The target is a putative quinol monooxygenase from Clostridium.

Target sequence: MVTVVAKFTLKEGKNEEFKEVAKELVHKSRQDRGCIAYSLNHDINEENVLSFIEQWESKESIIEHQKTEHFRTLFAKLKKLQQDDDEIEINMYEVIKFN

Starting nanobody, numbered sequentially along the chain: QVQLVESGGGSVQPGGSLRLSCVVSGYTSGISEKGWFRQVPGKGLEWVSGIDVRSGDAYYADSVKGRFTISQDNAKNTVYLQMNSLKPEDTAMYYCAALTFDYERNRMSEYWGKGTQVTVSS

Predicted starting complex, target first:
């Protein structure tokens, strides 16, 4: 089980447009094989920072998700709303399971 | 640090064919995927096709499957899009794009060309 955090820092005034596009990405991504959870989250302290927080069954599920038409089209639209260089911080974590 | 230059656009009648080329230069060692997007009048940005640089696996949007073929020539740092059975709805500015991942910084970047126009009309 893998957790993904993809952090976006947006241009001034782009939060609502980002959320509009992201709604479709979230709904479609939740239907992708191996998706356990997929949500969009505000940073509590940074008004223009939003993060996707995702859980996947495996790395293979993440790779398959990133190759879908909805990911490629919608993620490209979201990248255009960022401040600089379309560069995105993406961190991945293996879930430690406690009984 | 990555530059992409498209060519091969033009005007054709419905049912015609075009082949787009994209020459990729600069710092290319981190590129994991190359592909094509298009900006469609009235509809906006759409992903069209992509190719995994290492495996050569090709991927297509549903609207172009069976009509478009993506390929690469790594010796020439070039990616191609063969477009057959063209329709008026394929009219768009076509952009070449390269996806990179910087493992030391955990950053994903996408570089874009300036585009080449494809017009399909009677």
């Amino acid at each position: 089980m893998v957790t993904v955090v993809a952090k976006f820092t947006l241009k001034e005034g782009k939060n609502e447009e980002f959320k509009e596009v992201a709604k479709e990405l979230v709904h479609k991504s939740r239907q992708d094989r191996g998706c356990i959870a997929y949500s969009l989250n505000h940073d509590i302290n940074e008004e223009n920072v939003l993060s996707f927080i995702e859980q996947w069954e495996s790395k293979e599920s993440i790779i398959e998700h990133q190759k879908t038409e909805h990911f490629r089209t919608l993620f490209a639209k979201l990248k255009k709303l960022q401040q600089d260089d379309d560069e995105i911080e993406i961190n991945m974590y293996e879930v430690i399971k406690f009984n | 640090q990555v530059q992409l230059v498209e060519s091969g656009g033009g005007s054709v009648q419905p049912g015609g064919s075009l082949r787009l080329s994209c020459v990729v230069s600069g710092y290319t060692s981190g590129i994991s995927e190359k592909g094509w997007f298009r900006q469609v009048p009235g509809k906006g940005l759409e992903w069209v096709s992509g190719i995994d640089v290492r495996s050569g696996d090709a991927y297509y949007a549903d609207s172009v499957k069976g009509r478009f073929t993506i390929s690469q020539d790594n010796a020439k740092n070039t990616v191609y899009l063969q477009m057959n059975s063209l329709k008026p709805e394929d009219t768009a500015m076509y952009y070449c794009a390269a996806l990179t991942f910087d493992y030391e910084r955990n950053r994903m970047s996408e570089y874009w060309g300036k585009g080449t126009q494809v017009t399909v009309s009677s």

All structures and binding outcomes here are computed predictions, not experimental measurements.

## Mutant 1: Y59P

Y59P, in CDR2, ranks lower than the starting design. The binder's Tyr59 hydrogen-bonds to the target's Lys67 and lies against both Lys67 and Arg72, whereas proline only grazes the lysine. A new salt bridge from binder Asp57 to that lysine apparently cannot make up for the missing aromatic ring. The starting design remains the current lead.

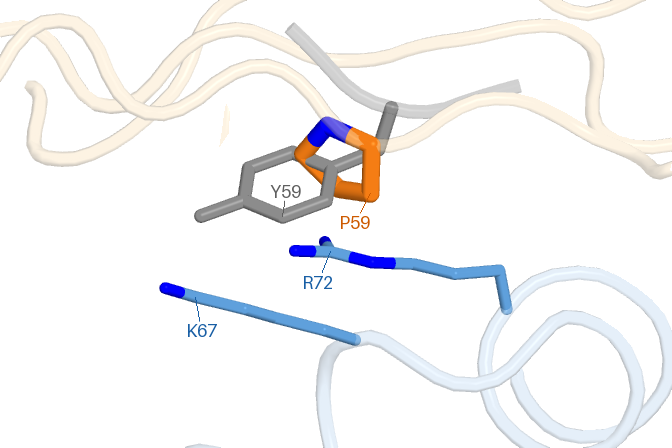
Y59P near Lys67 and Arg72, with the old side chain gray, the new one orange and target residues blue. These views use one predicted model apiece and draw its polar contacts as dashes; the text goes by what most predictions agree on, which may be fewer bonds.

## Mutant 2: Y59H

Y59H ranks about level with the current lead and is not kept. Histidine still rests on the target's Lys67 but gives up the hydrogen bond and the Arg72 contact. Salt bridges appear from binder Asp52 to target Lys67 and from binder Glu110 to target Arg72. These, or the retained aromatic ring, may explain why histidine is tolerated better than proline.

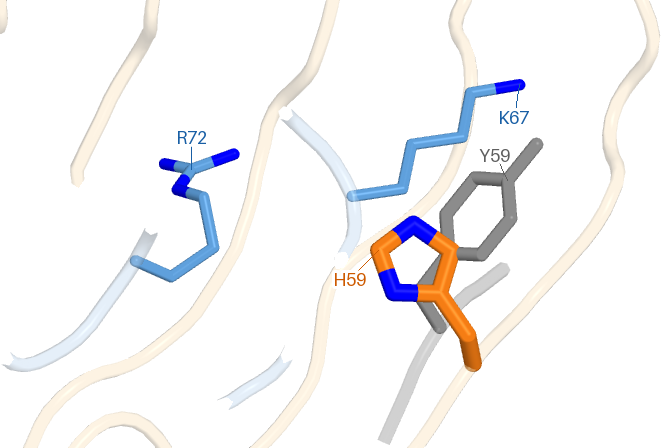
Y59H beside the target's Lys67 and Arg72.

## Mutant 3: S109G

S109G, in CDR3, is favored by the calculation and becomes the current lead. Serine's hydrogen bond to the target's Glu87 disappears, and glycine only brushes Asp86 and Glu87. The gains lie elsewhere: binder Phe101 meets target Ile90, binder Tyr111 meets target Asp86, and binder Asp52 pairs with target Lys67. Glycine permits backbone angles that other residues resist, so it may let the loop settle more closely.

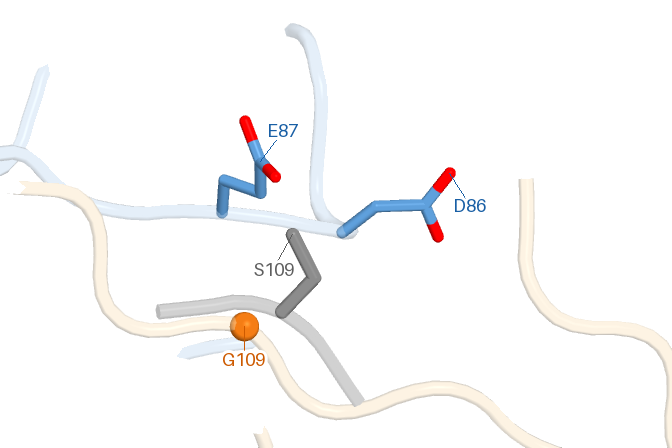
S109G with the target's Asp86 and Glu87.

## Mutant 4: Y103W

Y103W, also in CDR3, leaves the ranking essentially unchanged and is set aside. The binder's Tyr103 has no lasting contact with the target. The larger tryptophan reaches the target's Met92, but binder Phe101 comes away from target Ile90, so one hydrophobic contact seems to be traded for another.

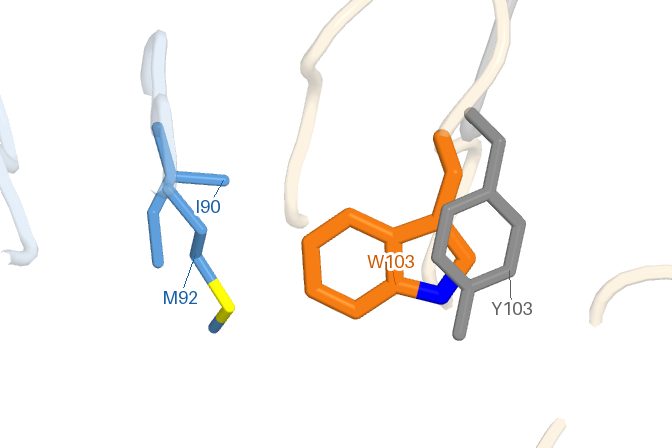
Y103W near the target's Ile90 and Met92.

## Mutant 5: S29Y

By the score, S29Y in CDR1 is comparable to the current lead, which stands. Neither serine nor tyrosine steadily engages the target from here, so the added aromatic surface presumably has nothing to bury against.

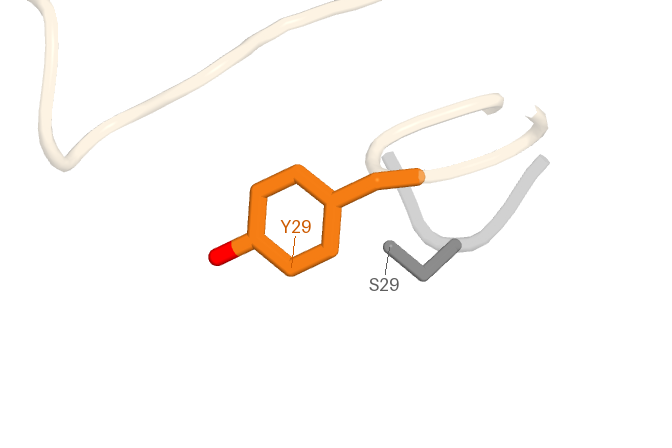
S29Y, with no target residue close enough to draw.

## Mutant 6: G109P

G109P is strongly disfavored by the calculation. Like glycine, proline makes only glancing contact, in its case with the target's Lys79 and Asp86. Its neighbors suffer, however: binder Met108 leaves target Phe75, and binder Glu110 loses its backbone hydrogen bond to target Asp86. The salt bridge from binder Asp52 to target Lys67 also goes. Glycine thus outranks serine and proline alike, suggesting that this position needs backbone freedom.

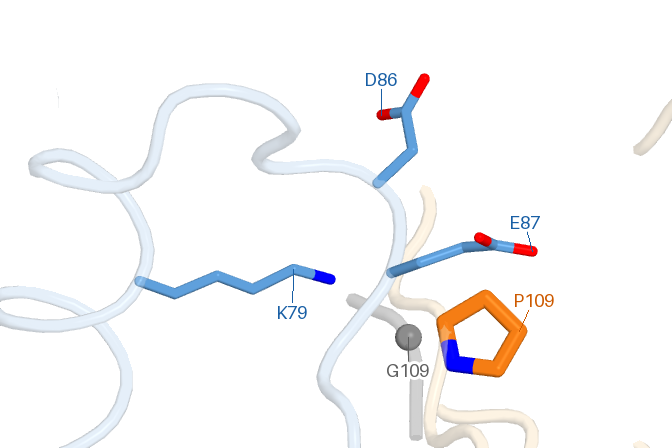
G109P with the target's Lys79, Asp86 and Glu87.

## Mutant 7: Y111D

Y111D, late in CDR3, is inferior to the current lead by the score. The binder's Tyr111 leans on the target's Asp86 and hydrogen-bonds to Glu87, while the shorter aspartate holds neither. It also brings negative charge toward an acidic patch, which probably adds to the cost.

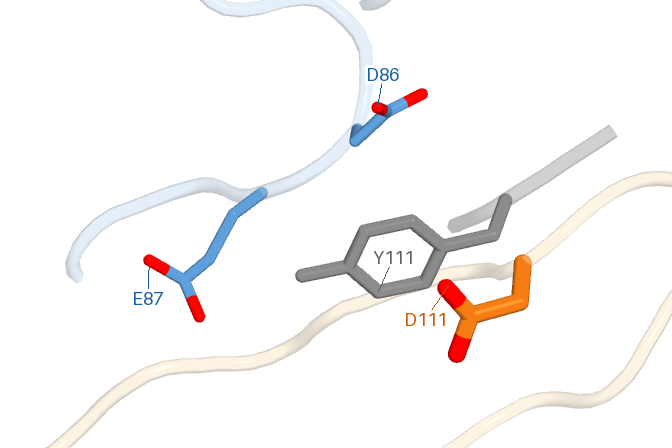
Y111D beside the target's Asp86 and Glu87.

## Mutant 8: E110R

The CDR3 charge reversal E110R ranks far lower than the current lead. Both residues make the same backbone hydrogen bond to the target's Asp86, and the contact lost is between binder Trp112 and target Lys80. That alone hardly explains so large a drop. Repulsion is plausible, since the target's Arg72 and Lys79 lie nearby and the glutamate pairs with Lys79 in the starting design.

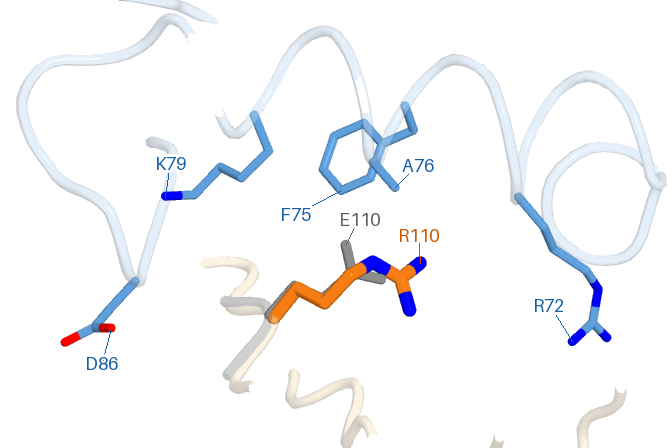
E110R among the target's Arg72, Phe75, Ala76, Lys79 and Asp86.

## Mutant 9: E33D

E33D, in CDR1, ranks higher, making S109G+E33D the current lead. Glutamate forms a salt bridge with the target's Arg72, while aspartate, one methylene shorter, scarcely reaches Arg72 or Lys67. Around it, binder Tyr59 moves its hydrogen bond from target Lys67 to Arg72 and stops packing against that arginine. Binder Asp52 settles against target Lys67 and binder Ala61 against target Glu69, though binder Trp112 leaves target Lys80. The shorter acid may make room for a rearrangement worth more than the salt bridge.

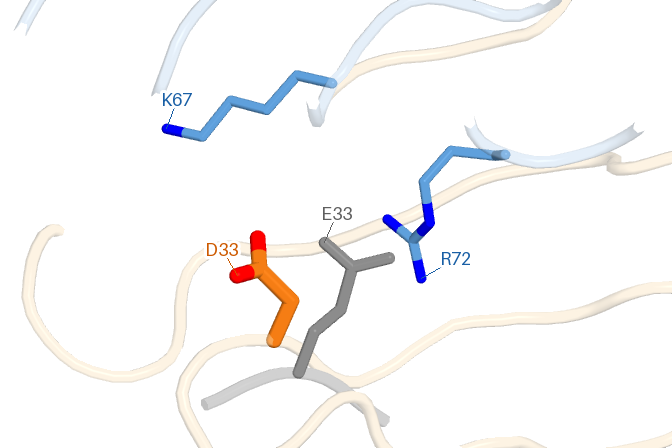
E33D near the target's Lys67 and Arg72.

## Mutant 10: D52E

D52E, in CDR2, is neither favored nor disfavored by the calculation, so the current lead keeps aspartate. Either acid lies against the target's Lys67 and forms a salt bridge with it. The flexible lysine can probably accommodate both lengths.

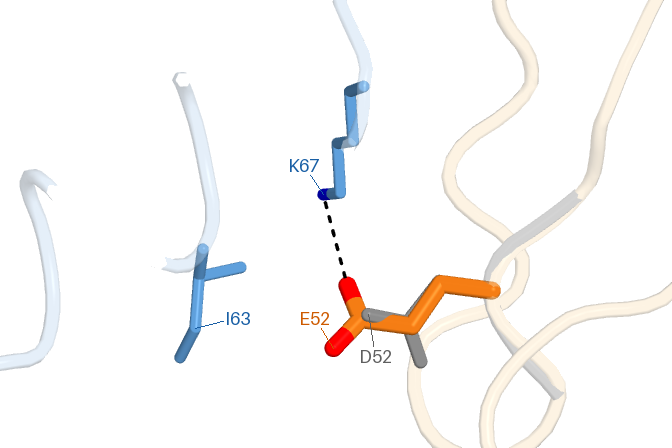
D52E with the target's Ile63 and Lys67.

## Mutant 11: M108V

M108V, in CDR3, is disfavored relative to the current lead. The binder's Met108 spans the target's helical residues Gln66, Phe71 and Phe75 and its strand residues Ile88 and Ile90. Valine retains the backbone hydrogen bond to Ile88, but its side chain meets only Ile90, and binder Glu110 loses a backbone hydrogen bond to target Lys79. Valine appears too short to fill this largely hydrophobic pocket.

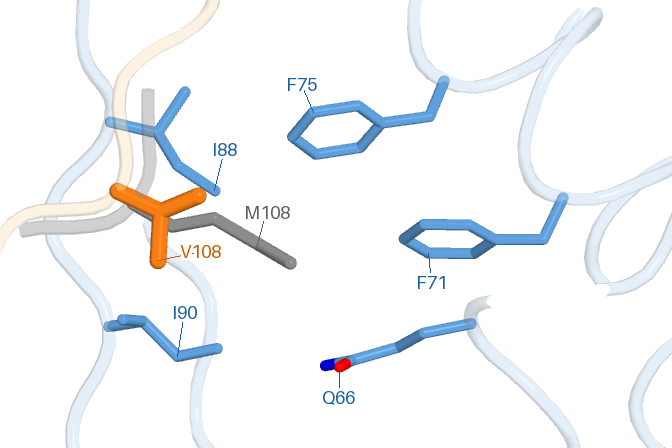
M108V among the target's Gln66, Phe71, Phe75, Ile88 and Ile90.

## Mutant 12: M108Y

M108Y is far inferior by the score. Tyrosine preserves the backbone hydrogen bond and touches the target's Phe75, Ile88 and Ile90, but misses Gln66 and Phe71. Binder Tyr59 also loses its hydrogen bond to target Arg72. With both a smaller and a bulkier residue ranking lower, the pocket seems to suit methionine's long, slender, flexible chain.

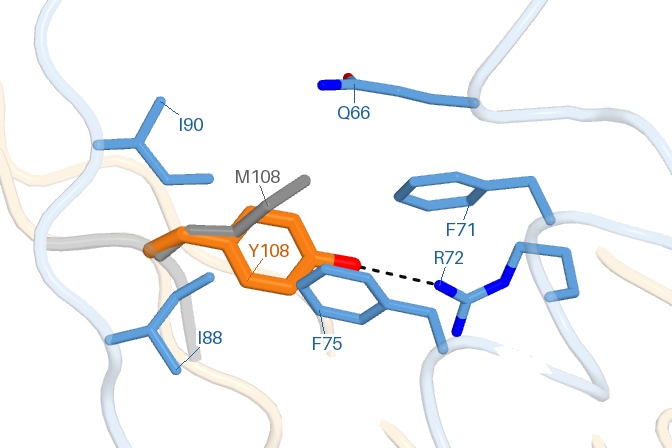
M108Y among the target's Gln66, Phe71, Arg72, Phe75, Ile88 and Ile90.

## Mutant 13: R107Y

R107Y, in CDR3, is heavily disfavored by the calculation. The binder's Arg107 lies along the target's Glu87 and Glu89. Tyrosine covers both and adds Ile88, yet binder Met108 loses target Phe71 and binder Glu110 loses its salt bridge to target Arg72. A likely reading is that this acidic strand prefers a positive partner, and that the ring also unsettles the loop.

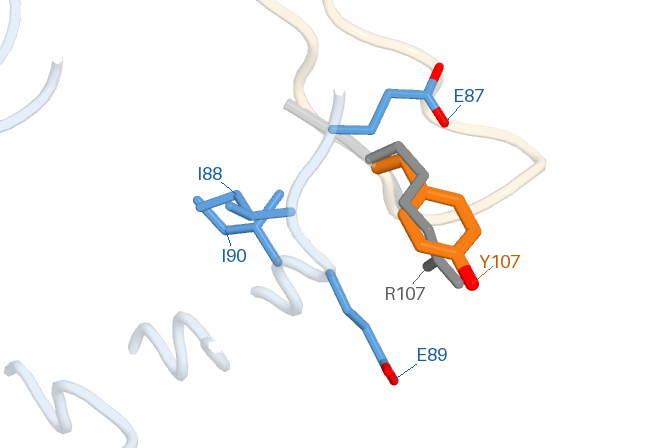
R107Y along the target's Glu87, Ile88, Glu89 and Ile90.

## Mutant 14: D33L

With D33L, the design ranks lower than the current lead. Leucine makes more direct contact than aspartate, resting on the target's Gln66 and Lys67, and binder Leu99 also reaches that glutamine. In the binder's framework, however, Trp47 loses its backbone hydrogen bond to target Thr73, while Ala61 loses its packing and Asp62 its backbone hydrogen bond with target Glu69. The local gain may shift the framework away from the helix.

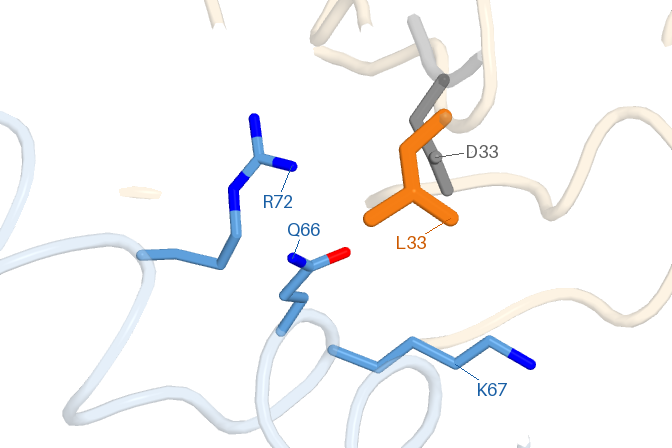
D33L near the target's Gln66, Lys67 and Arg72.

## Mutant 15: L99P

L99P, near the start of CDR3, ranks much lower than the current lead. Leucine only skims the target's Arg72 and Phe75, and proline skims Arg72 alone. Binder Tyr59 and Glu110 lose their bonds to that arginine, and binder Asp52 no longer packs against target Lys67. In exchange, binder Asp33 and Glu110 form salt bridges with target Arg72 and Lys79, respectively, and binder Leu45 meets target Ala76. This trade does not clearly explain the drop; proline may distort the base of the loop.

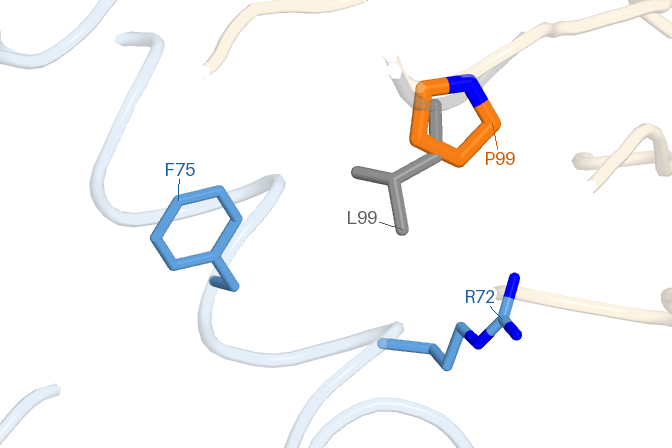
L99P beside the target's Arg72 and Phe75.

## Mutant 16: R105H

R105H, in CDR3, is inferior by the score and is not kept. The binder's Arg105 forms a salt bridge with the target's Glu87, whereas histidine makes no steady contact. Being shorter and mostly uncharged at neutral pH, it probably lacks both the reach and the attraction.

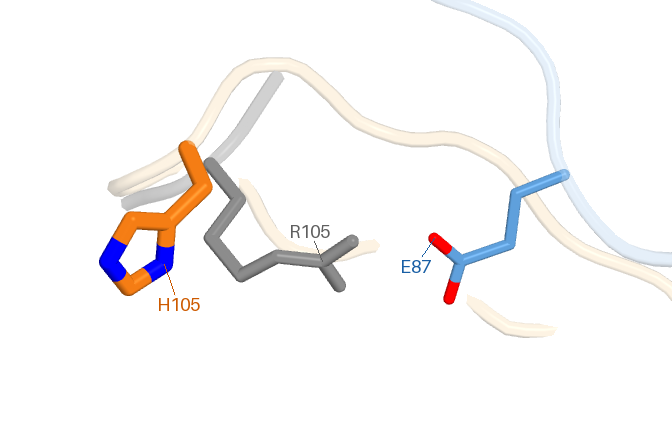
R105H near the target's Glu87.

## The final design

The best design overall is S109G+E33D. It ranks far higher than the start, and its interface is predicted with confidence.

Final sequence: QVQLVESGGGSVQPGGSLRLSCVVSGYTSGISDKGWFRQVPGKGLEWVSGIDVRSGDAYYADSVKGRFTISQDNAKNTVYLQMNSLKPEDTAMYYCAALTFDYERNRMGEYWGKGTQVTVSS

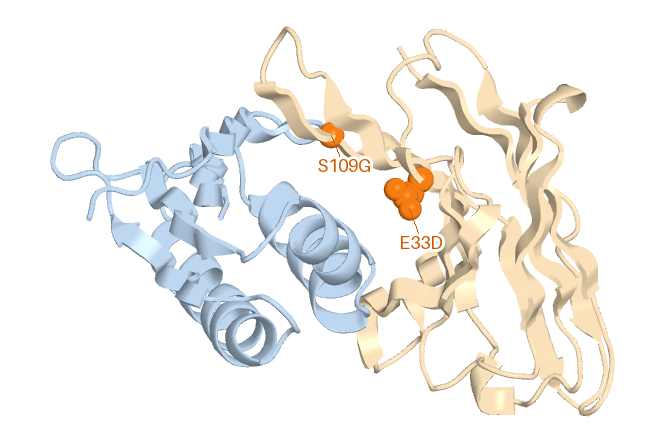
The final complex, with the target pale blue, the binder pale orange and the positions changed by S109G+E33D as orange spheres.

## What the target wants

The predictions favor a CDR3 that pairs with the target's backbone, through binder Asn106, Met108 and Glu110 opposite target Ile90, Ile88 and Asp86. Methionine best fits the adjoining pocket among the residues tried, and binder Phe101 covers target Ile90 and Met92. Arginines at binder positions 105 and 107 suit the acidic strand, and binder Tyr111 supplies a ring and a hydrogen bond beside it.

Toward the target's basic residues, the predictions favor acids at binder positions 52, 57 and 110, a short acid at 33 and an aromatic ring at 59. The framework's Phe37, Trp47, Ala61 and Asp62 lie along the target's helix from Glu69 to Ala76.

The calculation prefers glycine at binder position 109. It disfavors proline at 59, 99 or 109, positive charge at 110, aspartate at 111, leucine at 33, and the replacements tried for Arg105, Arg107 and Met108. Extra aromatic bulk at 29 or 103 brings no predicted benefit.